Researcher: The target is the resolvase HTH domain-containing protein from Lactobacillaceae.

Its sequence is: MPVISNNMAKAIKRQRGELNLKVSDLAEQTNLSRFTLYRVLNGTGEYVTDKTYNALNEWLYQKL

The starting nanobody, numbered sequentially along its chain, is: EVQLVESGGGLVQPGGSLRLSCAASGFTFRYNHMSWVRQAPGKGLEWVATISSSGSRTDYVDSVKGRFTISRDNAKKSLYLQMNSLRAEDTAVYYCAKWYYGRLEFDSRGQGTLVTVSS

Folding the sequences together gives this model.
Amino acid sequence: MPVISNNMAKAIKRQRGELNLKVSDLAEQTNLSRFTLYRVLNGTGEYVTDKTYNALNEWLYQKL
Amino acid sequence: EVQLVESGGGLVQPGGSLRLSCAASGFTFRYNHMSWVRQAPGKGLEWVATISSSGSRTDYVDSVKGRFTISRDNAKKSLYLQMNSLRAEDTAVYYCAKWYYGRLEFDSRGQGTLVTVSS
Repeated sequence: MPVISNNMAKAIKRQRGELNLKVSDLAEQTNLSRFTLYRVLNGTGEYVTDKTYNALNEWLYQKL
Repeated sequence: EVQLVESGGGLVQPGGSLRLSCAASGFTFRYNHMSWVRQAPGKGLEWVATISSSGSRTDYVDSVKGRFTISRDNAKKSLYLQMNSLRAEDTAVYYCAKWYYGRLEFDSRGQGTLVTVSS
């Protein structure tokens, strides 16, 4: 199971803040539950499913 | 240690095609979004294309849309750029680069591969 590292969690928090998104907005955009997102955002080194990791990693994707 | 090795460059005529490759090692390739960037003589780095870690999303700078196709093979830890309808303006050293959690990491790029488009 992949892990959401501290650095990845920090990147997620930063991008959510930059986009001015509530956790509910992030849940809608990633198709993840708010429970999963709070666990990721509040945890350190959280193990997640491949589906959760890929959804968050694809959401972090940005154009240059 | 992270290594990215670009290849496939060369001299081609305008309208020609080239396929660039990037061999990756020293990191978990399937977890990283990857980009091609280029540097024309005497200019700074220009972003060309990005592909998501799974390959499900791609983005291109406007000047190459419809002509270039970025792709990846996660089993082979390889990134590709198919360049068609090449123009003189595409002349540059091409580099692959990996993303680090939402930001493109330029310090890990390889030595590059030279593409020269000339009559």

Modeller: Every structure and binding effect here comes from a computational model's assessment of the interface, not from measurement.

Researcher: If S54Q is made in the binder's CDR2, would you call the result a stronger or weaker binder?

Modeller: Stronger, by prediction. Serine hydrogen-bonds to target E58. Glutamine holds E58 through its backbone, lies against it, and also reaches target N54 for packing and a hydrogen bond. The longer polar side chain seems to span more of the target's helix. This mutant becomes the baseline.

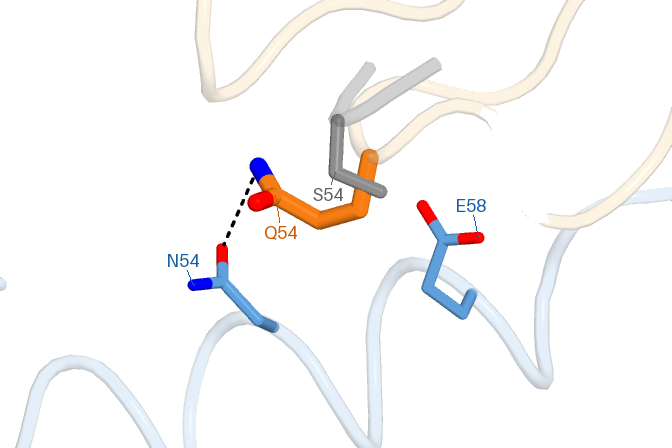
S54Q beside target N54 and E58, with the old side chain gray, the new one orange and target residues blue. These views use one predicted model apiece and draw its polar contacts as dashes; only those that persist from model to model count as bonds in the text.

Researcher: What is the expected outcome of adding T50F and Q54K, both in CDR2?

Modeller: Probably greatly diminished binding, so the baseline stays. There, T50 contacts target Y61 and Q54 bonds to target N54, but the mutant cannot be placed reliably. A bulky ring may crowd Y61, or lysine may be a poor substitute for the amide; the two effects cannot be separated.

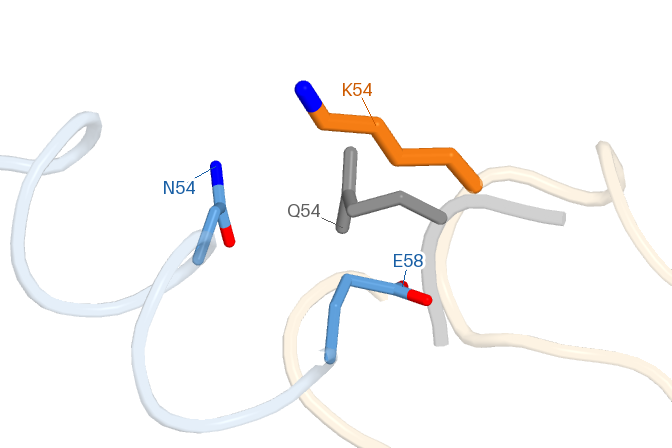
Q54K with target N54 and E58.

Researcher: Will S56E in CDR2 let the binder engage the target more strongly?

Modeller: No, far less strongly in the prediction, which finds no convincing bound arrangement. S56 hydrogen-bonds to target E58. A glutamate would put one negative charge beside another, so repulsion is a likely cause. Serine stays.

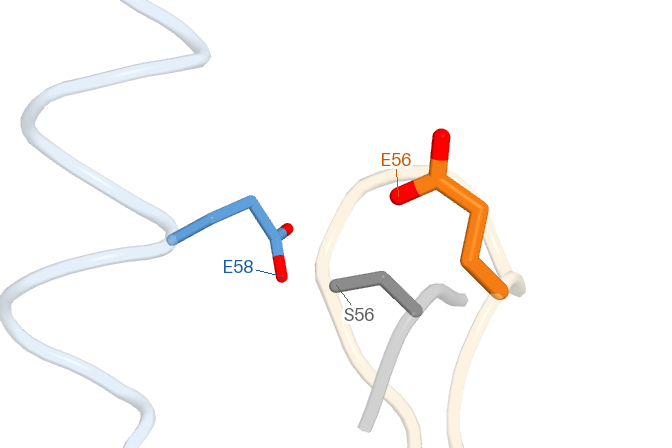
S56E with target E58.

Researcher: Is binding lower or higher after Y31F in CDR1?

Modeller: Neither; it is predicted to be essentially the same. Phenylalanine keeps the ring against target P2 and Y53 and the backbone bond to target N57, but loses the hydrogen bond to target D50. Elsewhere, binder Y100 gains packing against target N7, while binder W47 and Y101 lose target L64 and A11, respectively. The hydroxyl looks dispensable, though the baseline keeps Y31.

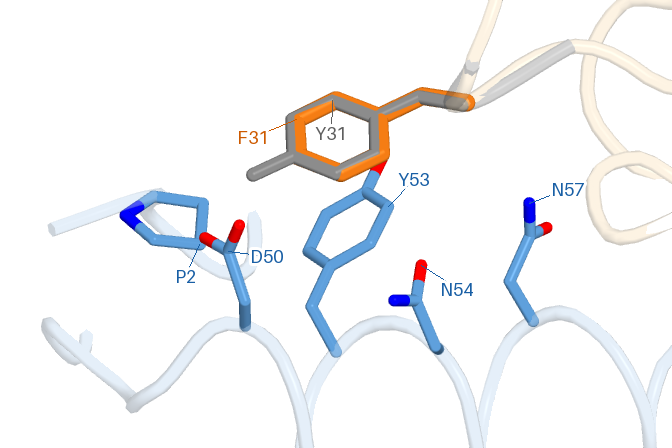
Y31F among target P2, D50, Y53, N54 and N57.

Researcher: With S56R in CDR2 and W99S in CDR3, would you call the binder stronger or weaker?

Modeller: Much weaker as modelled, with no dependable placement. The changes remove the serine that bonds to target E58 and the large ring that covers target L64. Losing that hydrophobic cover could matter, as could fitting arginine into a serine's space. Neither change is kept.

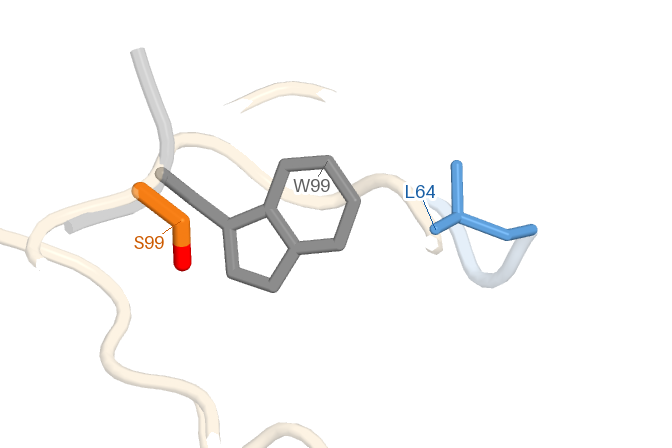
W99S near target L64, with the mutant laid onto the baseline's pose.

Researcher: What outcome do you expect from T50P?

Modeller: Probably diminished binding. Proline retains threonine's packing and backbone bond with target Y61 and adds contact with target L64. However, binder D59 loses its hydrogen bond to Y61, and binder W99 shifts from L64 to Y61. The rigid residue may disturb its neighbours, so T50 remains.

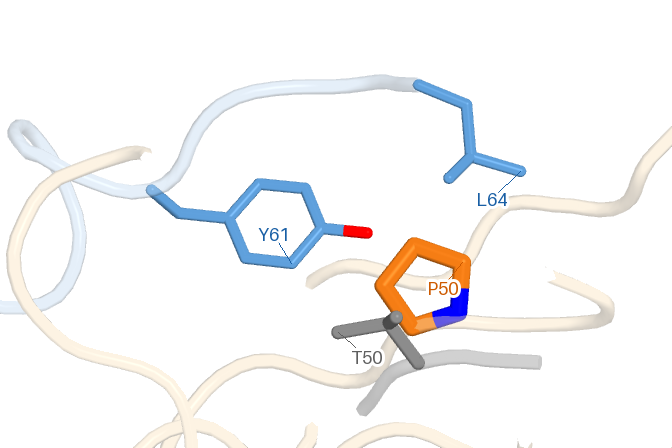
T50P with target Y61 and L64.

Researcher: Will D59F in CDR2 give a stronger hold on the target?

Modeller: No, a far weaker one is predicted. Aspartate hydrogen-bonds to target Y61, forms a salt bridge with target K63 and rests against both. Phenylalanine can supply neither polar interaction, which may be why the model cannot settle on a complex. The baseline stands.

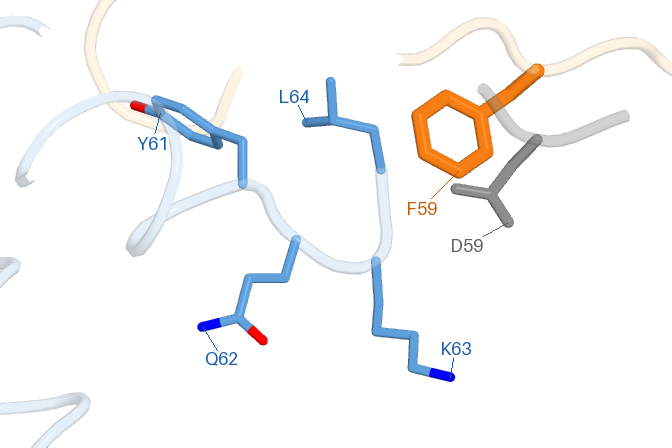
D59F beside target Y61, Q62, K63 and L64.

Researcher: Is binding lower or higher after T50R and R57K together in CDR2?

Modeller: Neither; computed binding is about the same. R50 keeps threonine's contacts with target Y61, adds hydrogen bonds to Y61 and the backbone of target Q62, and touches target L64. K57 lies against Y61 as arginine does and bonds to the backbone of target E58. The added contacts bring no evident gain, and the pair is not carried forward.

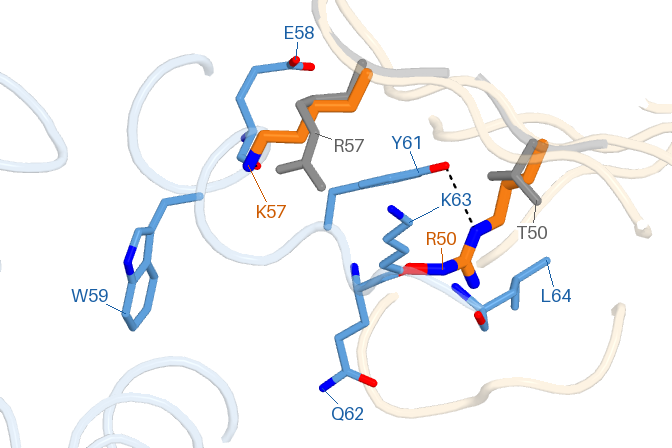
T50R and R57K with target residues including E58, Y61, Q62 and L64.

Researcher: If S53A in CDR2 and Y101F in CDR3 are made, is the result stronger or weaker?

Modeller: Stronger, the model predicts. Alanine gives up serine's side-chain bonds to target N57 and E58, keeping the backbone bond to E58. Phenylalanine stays against target N7 and M8 but leaves target A11 and L60, and binder W47 loses target L64. These losses do not explain the gain, and neither change can be credited alone. Both join S54Q in the baseline.

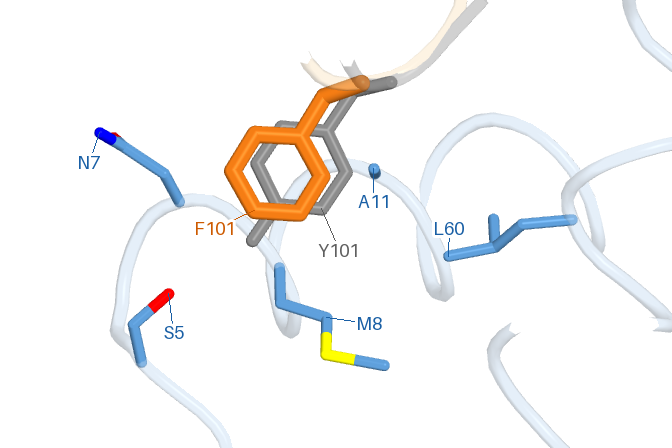
Y101F among target S5, N7, M8, A11 and L60.

Researcher: What is the expected binding outcome of R57T?

Modeller: Probably sharply diminished binding, and the bound geometry becomes uncertain. Binder R57 lies along target Y61, a contact lysine also makes. Short, branched threonine may lack the reach to cover that ring. Arginine is retained.

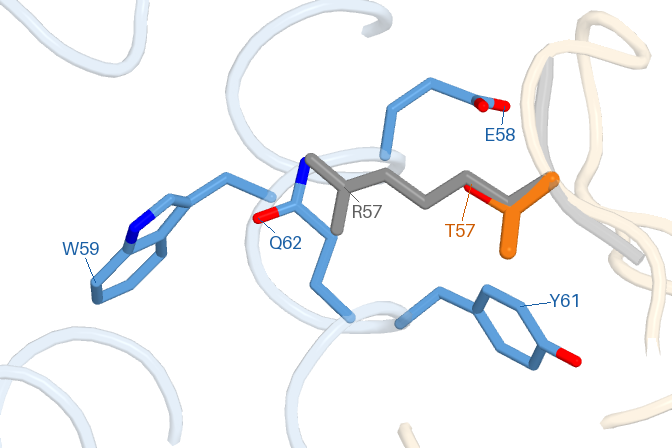
R57T near target E58, W59, Y61 and Q62.

Researcher: Will S52T with D59I, both in CDR2, let the binder engage more strongly?

Modeller: No, much less strongly by prediction, with no trustworthy structure to inspect. In the baseline, S52 hydrogen-bonds to target E58, D59 hydrogen-bonds to target Y61, and both touch that ring. Threonine keeps a hydroxyl whereas isoleucine cannot replace the aspartate's bond, making D59I the likelier culprit, though it is not isolated. Both are set aside.

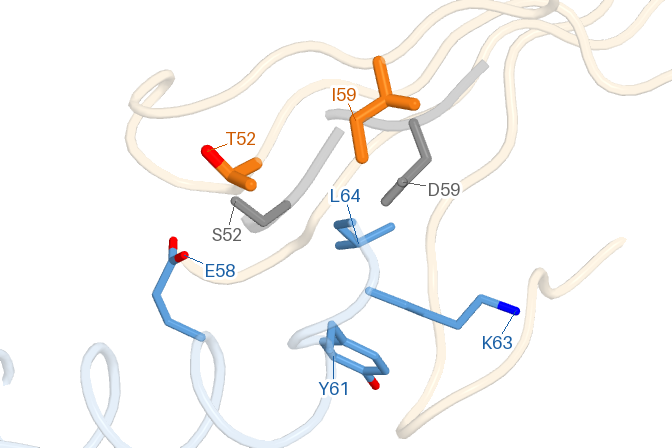
S52T and D59I with target E58, Y61, K63 and L64.

Researcher: Is binding lower or higher after D59L alone?

Modeller: Far lower as computed, and the binder has no clear position on the target. Leucine resembles aspartate in shape but cannot accept a hydrogen bond from target Y61. That suggests filling the space is insufficient, and D59 stays.

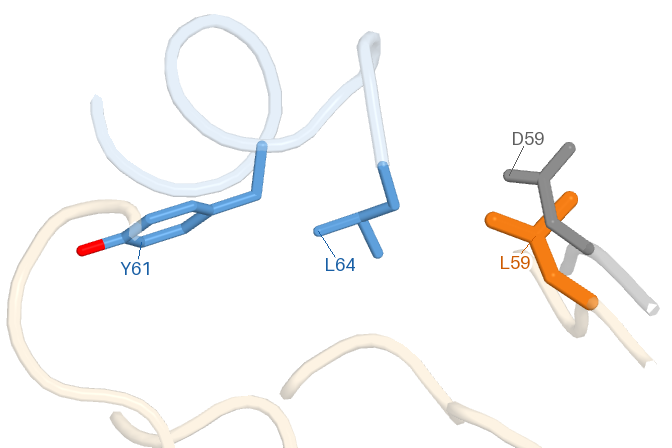
D59L beside target Y61 and L64.

Researcher: If it is D59K instead, would you call the binder stronger or weaker?

Modeller: Much weaker in the model, again without a reliable complex. Lysine is polar, but its charged amine cannot accept the bond from target Y61 either, and it may repel nearby target K63. The baseline is unchanged.

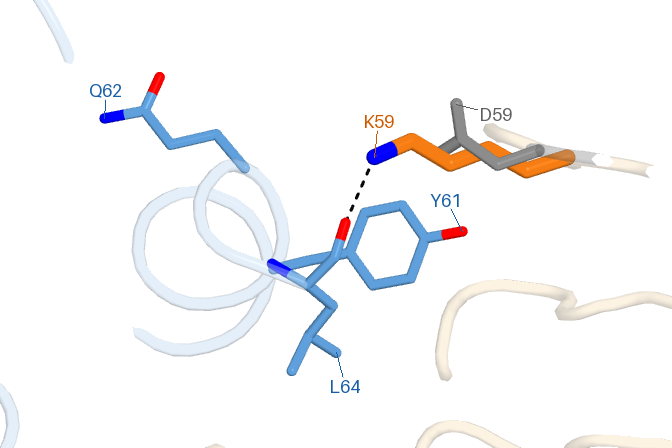
D59K beside target Y61, Q62 and L64.

Researcher: What do you expect from H33I in CDR1?

Modeller: Probably a large loss of binding. Histidine hydrogen-bonds to the backbone of target N57 and nestles against target N57, Y61 and L64. The mutant's contacts cannot be read with confidence, but isoleucine lacks both the flat ring and the nitrogens that seem to suit this spot. It is not adopted.

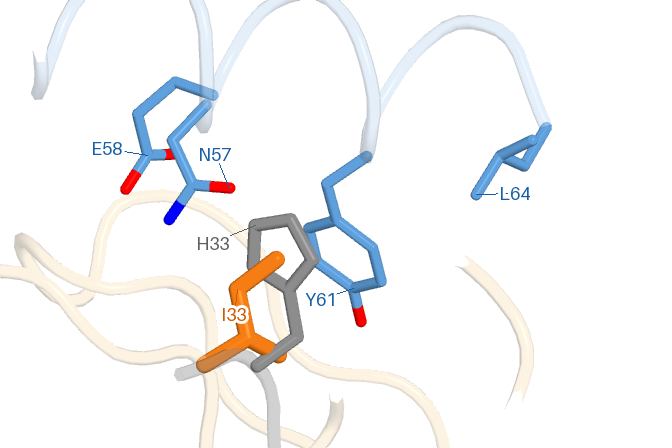
H33I among target N57, E58, Y61 and L64.

Researcher: Will H33F let the binder engage the target more strongly?

Modeller: No, predicted binding is far weaker. The ring touches target N57, E58 and Y61 but loses L64 and the bond to N57's backbone. Binder S52 loses E58 and Y61, and binder R30 loses a salt bridge with target D50. New packing by binder W47 and W99 does not compensate. A ring alone appears insufficient, so histidine stays.

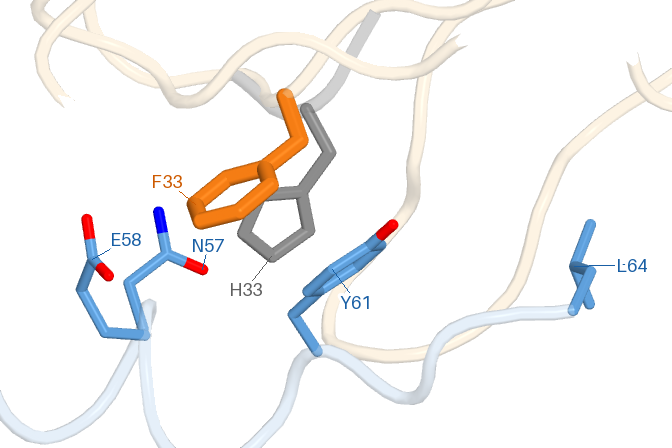
H33F among target N57, E58, Y61 and L64.

Researcher: Is binding lower or higher after S52I?

Modeller: Higher, according to the prediction. Isoleucine trades serine's hydrogen bond to target E58 for packing against it and still touches target Y61. Binder W99 gains Y61, while binder W47 and L104 gain target L64. This nonpolar contact may outweigh the other losses: binder R30's salt bridge to target D50, and binder Q54's packing and S56's hydrogen bond with E58. S52I joins the baseline.

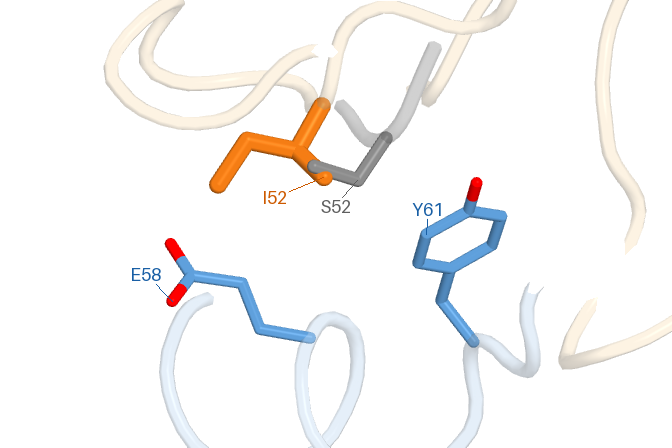
S52I with target E58 and Y61.

Researcher: If Y31D is made, is the binder stronger or weaker?

Modeller: Much weaker by prediction. Aspartate keeps contact with target Y53 and the backbone bond to target N57, but loses target P2 and the bond to target D50. Binder H33 also loses target E58, while binder F101 gains target L60. Since phenylalanine is tolerated, the likely causes are the missing ring and a negative charge near D50. Y31 is kept.

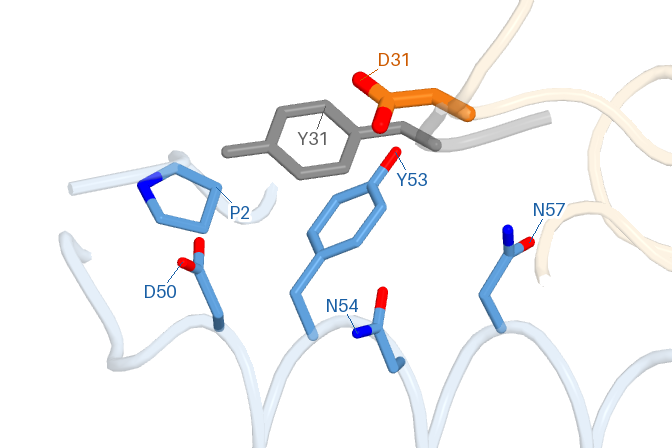
Y31D among target P2, D50, Y53, N54 and N57.

Researcher: What is the expected outcome of W99F?

Modeller: Probably diminished binding. In this baseline, tryptophan spans target Y61 and L64, whereas phenylalanine reaches only Y61. The smaller ring apparently leaves part of that hydrophobic surface uncovered, so W99 remains.

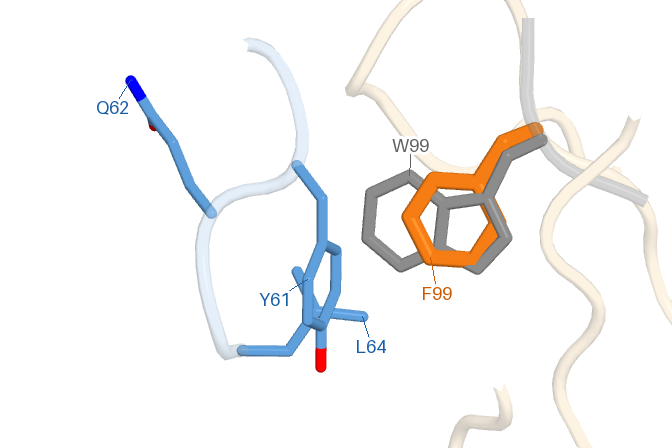
W99F near target Y61, Q62 and L64.

Researcher: Will F101N and G102M in CDR3 make the binder engage more strongly?

Modeller: No, far less strongly as modelled, and no credible docking emerges. F101 rests on target N7 and M8, while G102 only grazes target L60. Asparagine may cover the methionine poorly, and replacing glycine may crowd or reshape the loop. Either could be responsible, and neither is kept.

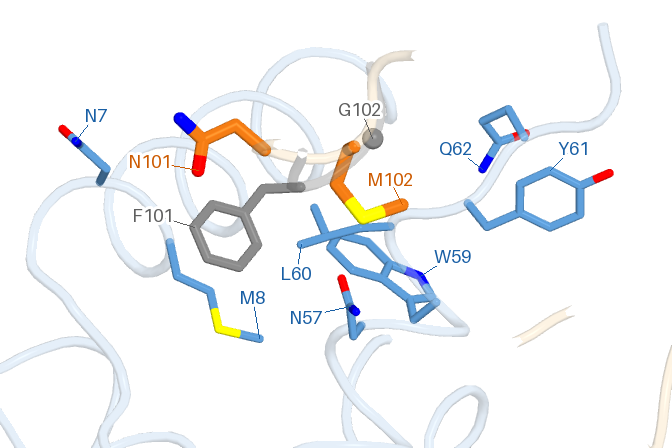
F101N and G102M laid onto the baseline's pose, near target residues including N7, M8 and L60.

Researcher: Which design is best overall?

Modeller: The one carrying S52I, S53A, S54Q and Y101F. It is predicted to bind far better than the starting nanobody, with moderate confidence in the modelled interface.

Its sequence is: EVQLVESGGGLVQPGGSLRLSCAASGFTFRYNHMSWVRQAPGKGLEWVATIIAQGSRTDYVDSVKGRFTISRDNAKKSLYLQMNSLRAEDTAVYYCAKWYFGRLEFDSRGQGTLVTVSS

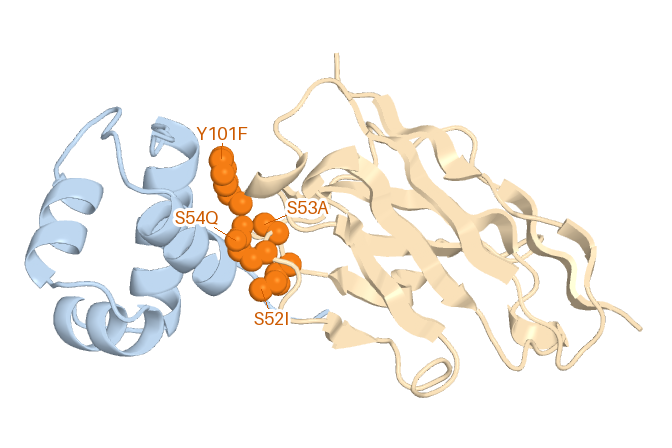
The whole final complex, with the target pale blue, the binder pale orange and side chains that differ from the start as orange spheres.

Researcher: What does this target want from a binder?

Modeller: The predictions favor enclosing the target's C-terminal loop. Binder H33, T50, I52, R57, D59 and W99 surround target Y61, while binder W47, W99 and L104 cover target L64. That means a large aromatic at binder position 99, a nonpolar side chain such as isoleucine at 52, and apparently a long one at 57.

Within that packing, they favor specific polar partners: binder H33 for the backbone of target N57, and binder D59 for target Y61. Further along, glutamine at 54 reaches the target's helix, and an aromatic at 31 covers target P2 and Y53. Phenylalanine at 101, against target N7 and M8, is favored together with alanine at 53.

They disfavor hydrophobic replacements for H33, hydrophobic or positive ones for D59, and acids at binder positions 31 and 56, near target D50 and E58. Proline at 50 and shrinking to threonine at 57 or phenylalanine at 99 also fare poorly. Extra hydrogen bonds alone are a poor guide: some mutants add them without benefit, while others shed them and improve in predicted binding.